# Side-chain changes in a nanobody against a phage tail terminator

The starting design is a nanobody (VHH) modelled with all three CDRs against the loops and neighbouring helices of a tail terminator protein from Caudoviricetes. Nothing here is measured: all structures and outcomes are predictions.

Target: MTLPDIELLIEQHLSDAVYTDTALPEPPWDDIYPMAVYNRLPAGGVDPDGLADRALVGFLIIGEDRHKAQEAAREVADLMLNDGFAYEIHHDGRDWLIENVEQVSGGANELDVNPDNRFVELSFWVTVSLRF

Starting nanobody: EVQLVESGGGVVQPGGSLRLSCAASGFTFEHFRMYWYRQAAGIERELIAAIGHRGTATYVDSVKGRFTISRDNSENTMYLQMNSLRAEDTGLYYCARNKTGLYRAAYNPEYFSWGQGTLVTVSS

Folding the sequences together gives this model.
Amino acid sequence: MTLPDIELLIEQHLSDAVYTDTALPEPPWDDIYPMAVYNRLPAGGVDPDGLADRALVGFLIIGEDRHKAQEAAREVADLMLNDGFAYEIHHDGRDWLIENVEQVSGGANELDVNPDNRFVELSFWVTVSLRF
Amino acid sequence: EVQLVESGGGVVQPGGSLRLSCAASGFTFEHFRMYWYRQAAGIERELIAAIGHRGTATYVDSVKGRFTISRDNSENTMYLQMNSLRAEDTGLYYCARNKTGLYRAAYNPEYFSWGQGTLVTVSS
Repeated sequence: MTLPDIELLIEQHLSDAVYTDTALPEPPWDDIYPMAVYNRLPAGGVDPDGLADRALVGFLIIGEDRHKAQEAAREVADLMLNDGFAYEIHHDGRDWLIENVEQVSGGANELDVNPDNRFVELSFWVTVSLRF
Repeated sequence: EVQLVESGGGVVQPGGSLRLSCAASGFTFEHFRMYWYRQAAGIERELIAAIGHRGTATYVDSVKGRFTISRDNSENTMYLQMNSLRAEDTGLYYCARNKTGLYRAAYNPEYFSWGQGTLVTVSS
């Protein structure tokens, strides 16, 4: 039994709303801003029974300027938290549930005092568990 | 300059097949999510299918199982294979690209670069 790939689920959920990838694309980047680059971070993990996976997912939202990055970050947060992120998944012959998505408090820091302030950072806890 | 040129439309009987092509130029095709829309007379353009830069395809329910979107990044071309065509599939089919990396859910033609369209007529 394999667990659902949480990074793939995120791509499937966001890919029709914003440019989304786990890596920066090869240049040139003309016209593809804003971009949402994300990864599963080394925190959380599979519970001892192997029936749930709790992932910390970090996003870097990159715009052509700060305002565009902030606009895209609001879209990403809305989609991760409020807009129909799939709750039931069929994977490896079993049904799984996205039980919970929580935005990390204080993890969405403003970068407006940083010289390279075209970036917005977001983080979310995403929990997927086996459905009976 | 972004250019999208559709081809492959025609007249076909119900149950028939057509393959549409969209030739793209003026941008780095492999970076962009690409779309097929269709427009029946008197109706706003409706999304049919999309394909992401990584090749993930999505479809509206009315065409699932009958239509297949694909892309060939080496030829800068997107395709729509349409099988089991029905009279309600009649319309002008457009290839489209968002102008930016922020993809709008609601239809607004100002957010897209469009081709000229290719006409598909399904009639007995």

Numbering is sequential along each chain, not an antibody scheme. In CDR1, H31 and F32 rest against target I32, and R33 reaches target S15 and D16. In CDR2, H53 and R54 meet target D21. CDR3 makes backbone hydrogen bonds through G101 and Y103, places L102 against target V18 and P34, and forms salt bridges from R97 to target D31 and from R104 to target E71.

Each step mutates the incumbent, the best nanobody so far, and is compared with it.

## Step 1: R54F + G101Y

This pair ranks lower than the start. Binder R54 forms a salt bridge with target D21, and G101 hydrogen-bonds, backbone to backbone, with target Y19 and Y33. The variant has no reliable placement, so either the lost charge or the added bulk could be responsible.

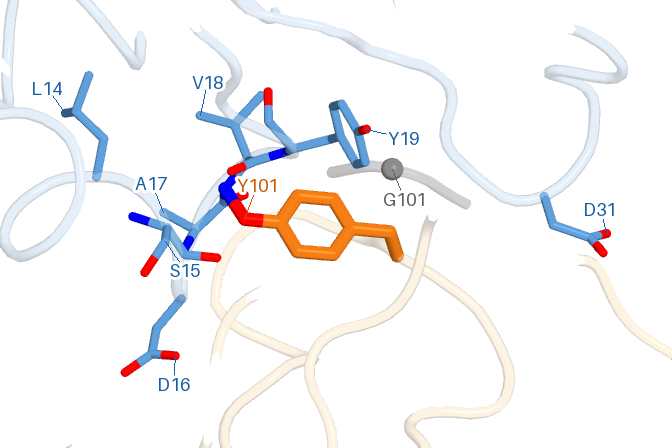
G101Y near target S15 to Y19 and D31, with the old side chain gray, the new one orange and target residues blue. Here and below, any dashes link polar atoms that lie close in one sampled model; the text goes by what most predictions agree on, which may be fewer bonds.

## Step 2: G101L

Leucine is predicted to be strongly deleterious, and the model cannot settle on a pose. Backbone pairing with target Y19 and Y33 requires a close approach, which glycine, with its flexibility and lack of a side chain, probably allows.

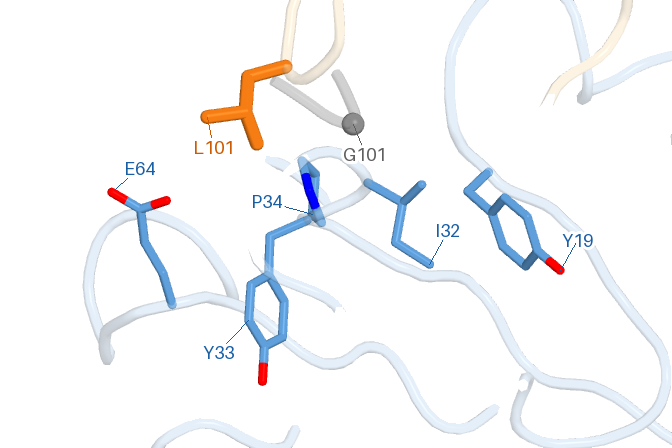
G101L beside target Y19, I32, Y33 and P34.

## Step 3: R54G

The prediction is neutral, so the incumbent keeps R54. Glycine gives up the salt bridge to target D21 and the contact with E11, while binder Y103 loses touch with target S15. An arginine among acidic residues looks valuable, but this one apparently contributes little overall, perhaps because water competes for the charges.

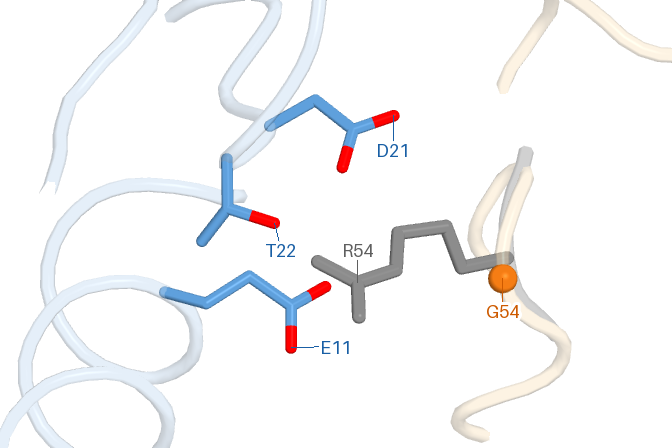
R54G with target E11, D21 and T22.

## Step 4: G101V

Valine comes out behind, though by less than leucine. Its binding mode is uncertain, but a side chain branching next to the backbone could hinder the hydrogen bonds that glycine makes with target Y19 and Y33.

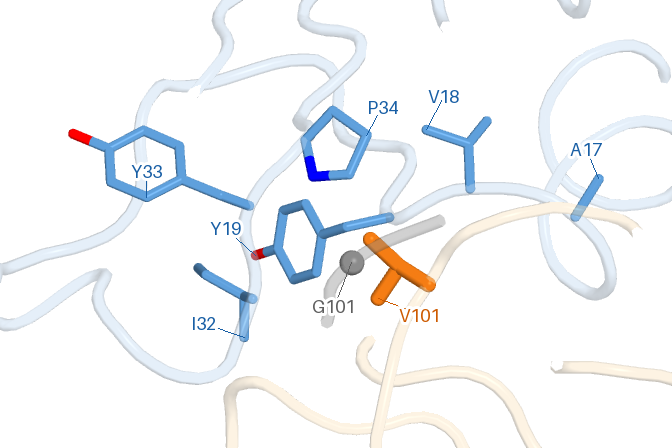
G101V among target A17 to Y19 and I32 to P34.

## Step 5: R54Y + K99S

Together these are predicted to be deleterious. Binder R54 pairs with target D21, whereas K99 only grazes target D31, and the variant cannot be placed with confidence. Since losing the arginine alone is neutral, the cost may come from the aromatic ring, from K99S, or from removing two positive charges facing an acidic surface.

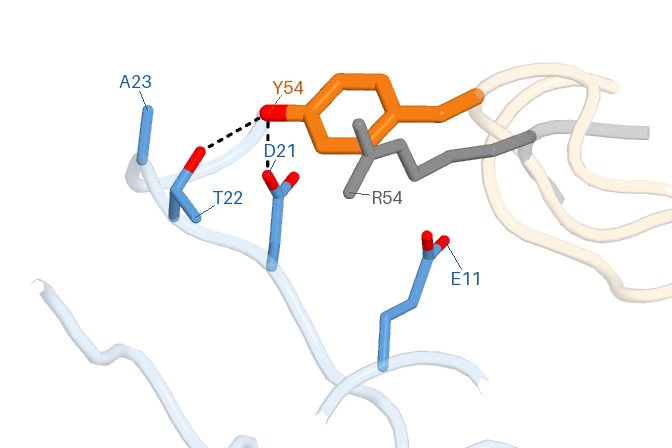
R54Y near target E11 and D21 to A23.

## Step 6: H31Y + R33Y

This variant ranks far lower. In the incumbent, H31 lies against target P25 and I32 and hydrogen-bonds to the backbone of E26 and P28. Binder R33 bonds to the backbone of target S15 and leans on D16. With no trustworthy pose, this step cannot separate the effects of the two tyrosines.

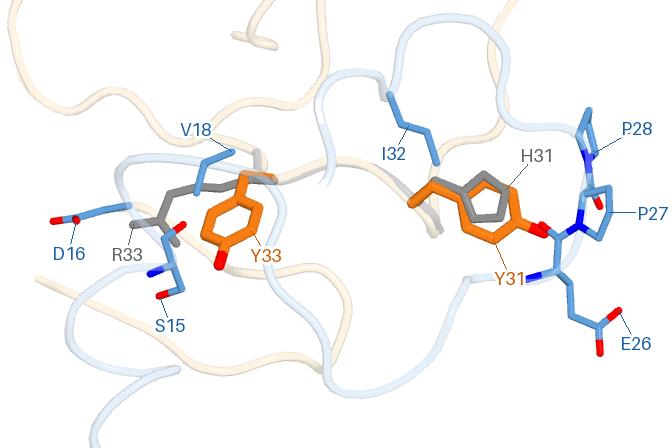
H31Y + R33Y laid onto the earlier design's pose, with target S15, D16, E26, P28 and I32.

## Step 7: G52S + T56I

The pair comes out ahead and becomes the incumbent. Binder T56 only brushes target E11, while I56 sits against both E11 and Q12, plausibly covering the aliphatic stems of these helix residues. S52 adds a light touch on target S15, where glycine has no lasting contact. The isoleucine makes the more visible change, but neither mutation is tested alone.

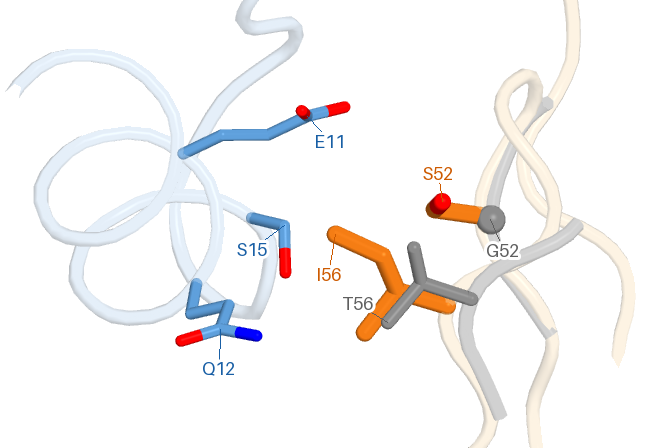
G52S + T56I facing target E11, Q12 and S15.

## Step 8: Y103R

Arginine falls far behind the new incumbent. Binder Y103 lies along the target loop from S15 to Y19, its backbone hydrogen-bonded to that of A17. The variant yields no dependable pose; presumably a flexible, charged chain cannot replace the broad ring, even with target D16 nearby.

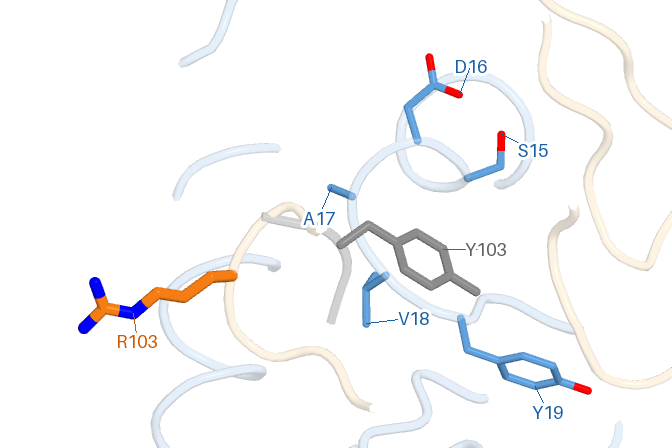
Y103R laid onto the earlier design's pose, alongside target S15 to Y19.

## Step 9: H53S + I56H

A large loss is predicted for this pair. Binder H53 rests on target Y19 and hydrogen-bonds to D21 and the T20 backbone, and I56 covers target E11 and Q12. The new arrangement is unresolved. Serine may be too short for the first site, and histidine too polar for the second.

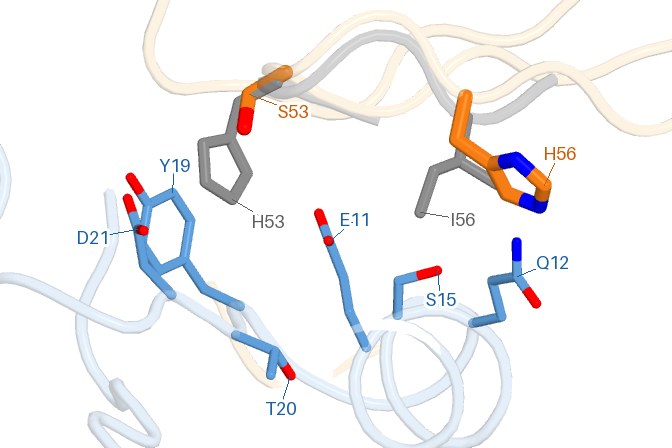
H53S + I56H with target E11, Q12 and Y19 to D21.

## Step 10: R33T

Threonine ranks much lower. In the incumbent, R33 forms a salt bridge with target D16 as well as its hydrogen bond to the S15 backbone. No convincing complex emerges for the variant, probably because threonine has neither the reach nor the charge. Unlike binder R54, this arginine looks hard to spare.

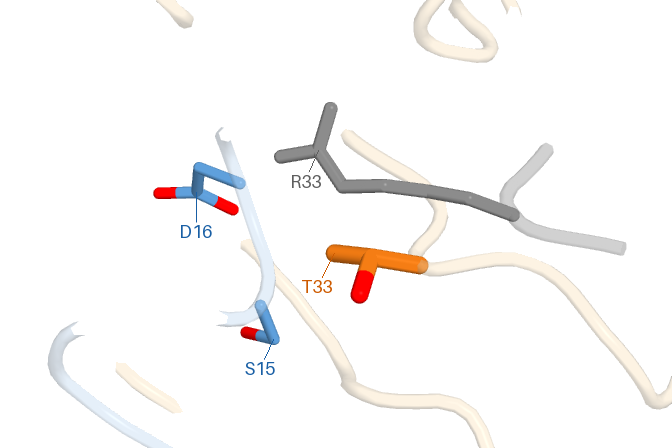
R33T next to target S15 and D16.

## Step 11: S52P

The prediction for proline is strongly deleterious, with no clear pose. Binder S52 only skims target S15, so lost contact hardly explains the result. Proline restricts the backbone and removes an amide hydrogen, which may distort CDR2 just before H53.

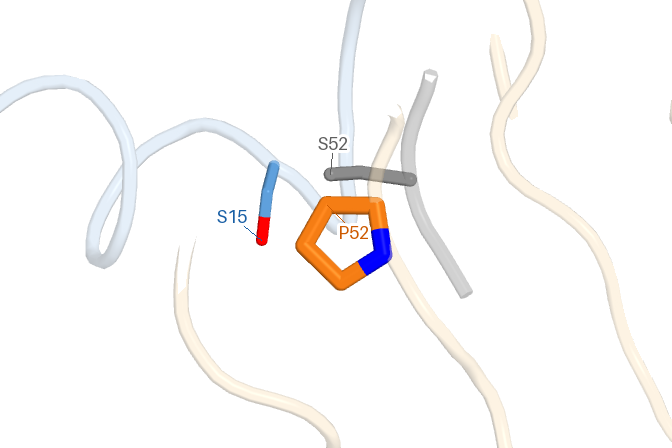
S52P beside target S15.

## Step 12: G101M + L102V

These mutations come out far behind. They alter both the glycine that pairs with the target backbone and the leucine nestled among target V18, P34, E71 and E75. The variant's placement is uncertain. Crowding by methionine would fit the earlier results at binder position 101, though the shorter valine may also lose packing.

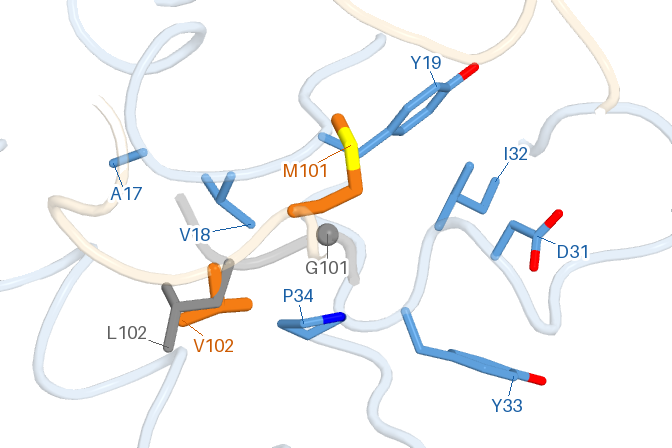
G101M + L102V among target A17 to Y19 and D31 to P34.

## Step 13: Y103H

Histidine ranks far below the incumbent and gives no well-defined complex. It retains an aromatic ring, but a smaller, more polar one, which likely covers target S15 to Y19 less well than tyrosine does.

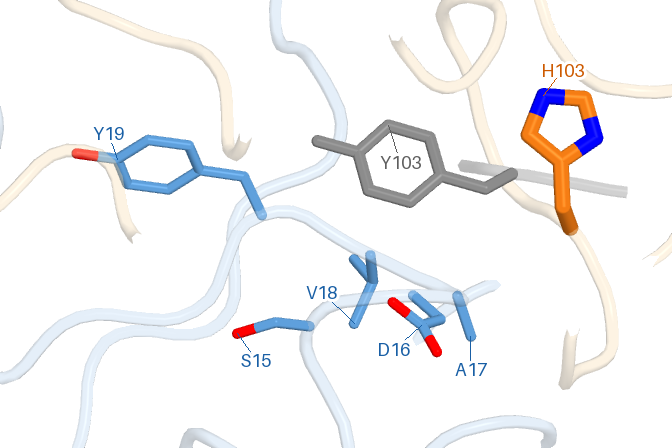
Y103H along target S15 to Y19.

## Step 14: H31Y + Y103R

The combination is predicted to be strongly deleterious. It changes the binder's contacts around target P25 and I32 and along S15 to Y19, and no reliable pose remains. Y103R causes a large drop by itself, so this says little about H31Y.

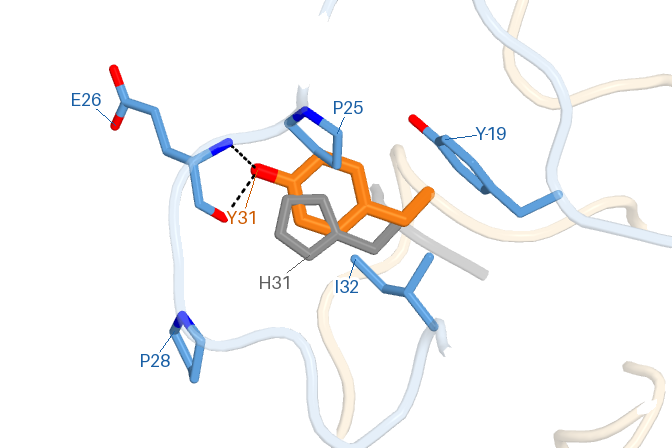
H31Y near target P25, E26, P28 and I32.

## Step 15: H53K + Y103G

This pair lands far behind, with its geometry undetermined. Glycine strips away the ring covering target S15 to Y19, which could be enough to explain the loss. Lysine might pair with target D21, but it lacks the flat face that histidine presents to target Y19.

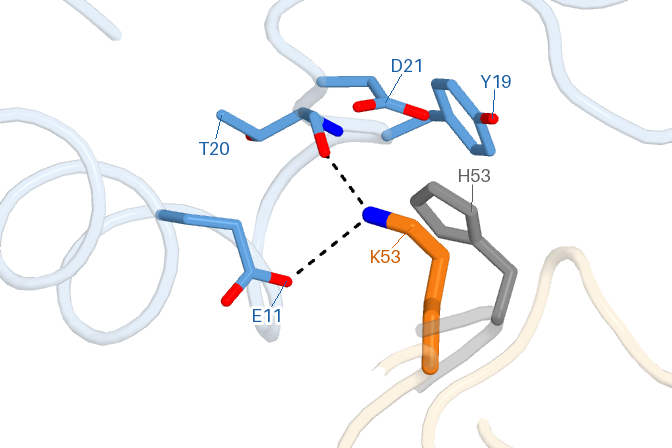
H53K with target E11 and Y19 to D21.

## Step 16: H53N

Asparagine ranks much lower and cannot be positioned reliably. It can mimic some of histidine's hydrogen bonding, so the result suggests that binder H53 also needs its ring against target Y19, or its exact reach to T20 and D21.

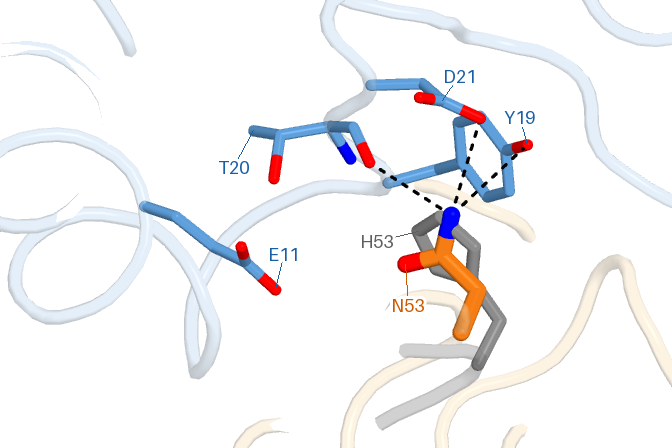
H53N facing target Y19, T20 and D21.

## Step 17: R54K + T58M

The variant comes out behind in the prediction. Binder K54 preserves the salt bridges that R54 makes with target E11 and D21 in this incumbent. T58 lightly touches target D16, whereas M58 has no consistent partner. Losing a hydroxyl near that aspartate may matter, but these small contact changes do not clearly explain the loss.

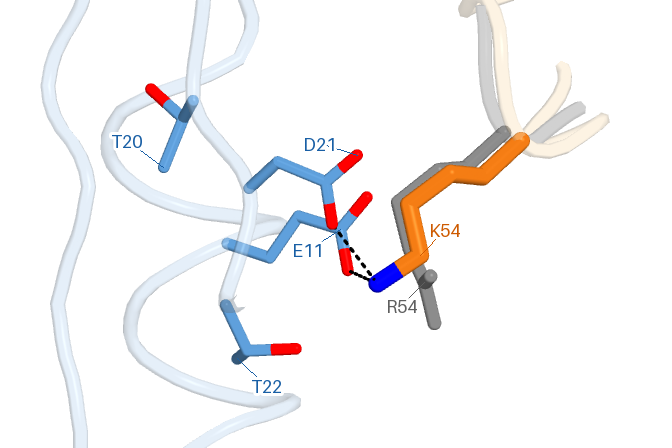
R54K near target E11 and T20 to T22.

## Step 18: H31Y

On its own, H31Y is predicted to be strongly beneficial, and it joins the incumbent. Binder Y31 keeps histidine's contacts with target P25 and I32 and the hydrogen bond to the E26 backbone. It loses the bond to target P28 but now also lies against E26, so the larger ring probably fits this loop more fully. Elsewhere, binder T58 gains a hydrogen bond to target D16, and G101 gains a backbone bond to target I32.

The loss in step 14 therefore points to Y103R. That in step 6 probably comes from R33Y, although the background differs. A deleterious partner can completely mask a beneficial mutation.

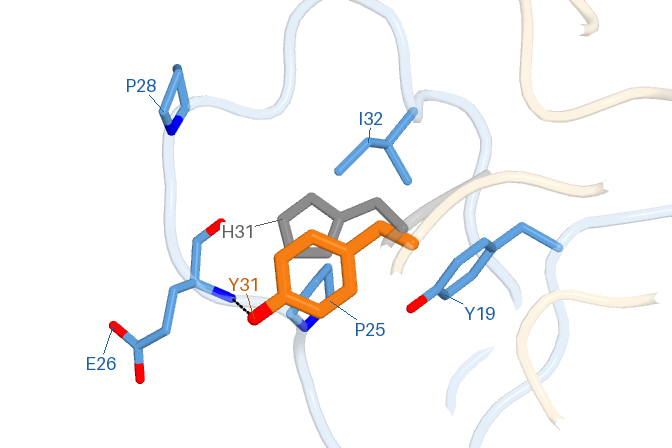
H31Y with target Y19, P25, E26, P28 and I32.

## What this target wants from a binder

The best design overall carries H31Y + G52S + T56I. It ranks far higher than the start, and its interface is predicted with moderate confidence.

Final nanobody: EVQLVESGGGVVQPGGSLRLSCAASGFTFEYFRMYWYRQAAGIERELIAAISHRGIATYVDSVKGRFTISRDNSENTMYLQMNSLRAEDTGLYYCARNKTGLYRAAYNPEYFSWGQGTLVTVSS

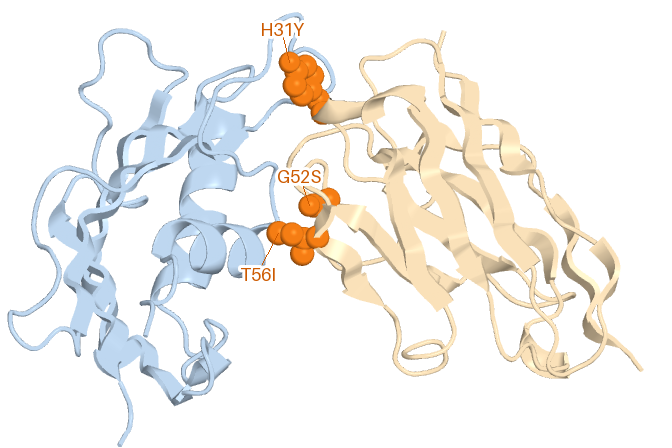
The whole final complex, target pale blue and binder pale orange, with the side chains from H31Y, G52S and T56I as orange spheres.

The predictions favor a binder that closely follows the target stretch from S15 to D21. Four binder positions appear to carry that fit: glycine at 101 for backbone pairing, a broad tyrosine ring at 103, histidine at 53 for ring contact and hydrogen bonding, and a long, positive arginine at 33 facing target D16.

Around that core, they favor tyrosine at binder position 31 against target P25, E26 and I32, and serine at 52 together with isoleucine at 56 along the target helix. Binder F32, R97, L102 and R104 also make contacts, but their individual contributions are untested. R54 can be lost with little predicted effect, at least in the starting design.

The predictions argue against adding a bulky side chain at binder position 101, putting proline at 52, shortening and neutralizing 33, or trading the rings at 53 and 103 for smaller or more flexible groups. Although the site is acidic, they favor positive charge in the right place, as at 33, over charge that displaces a well-fitted ring, as at 103.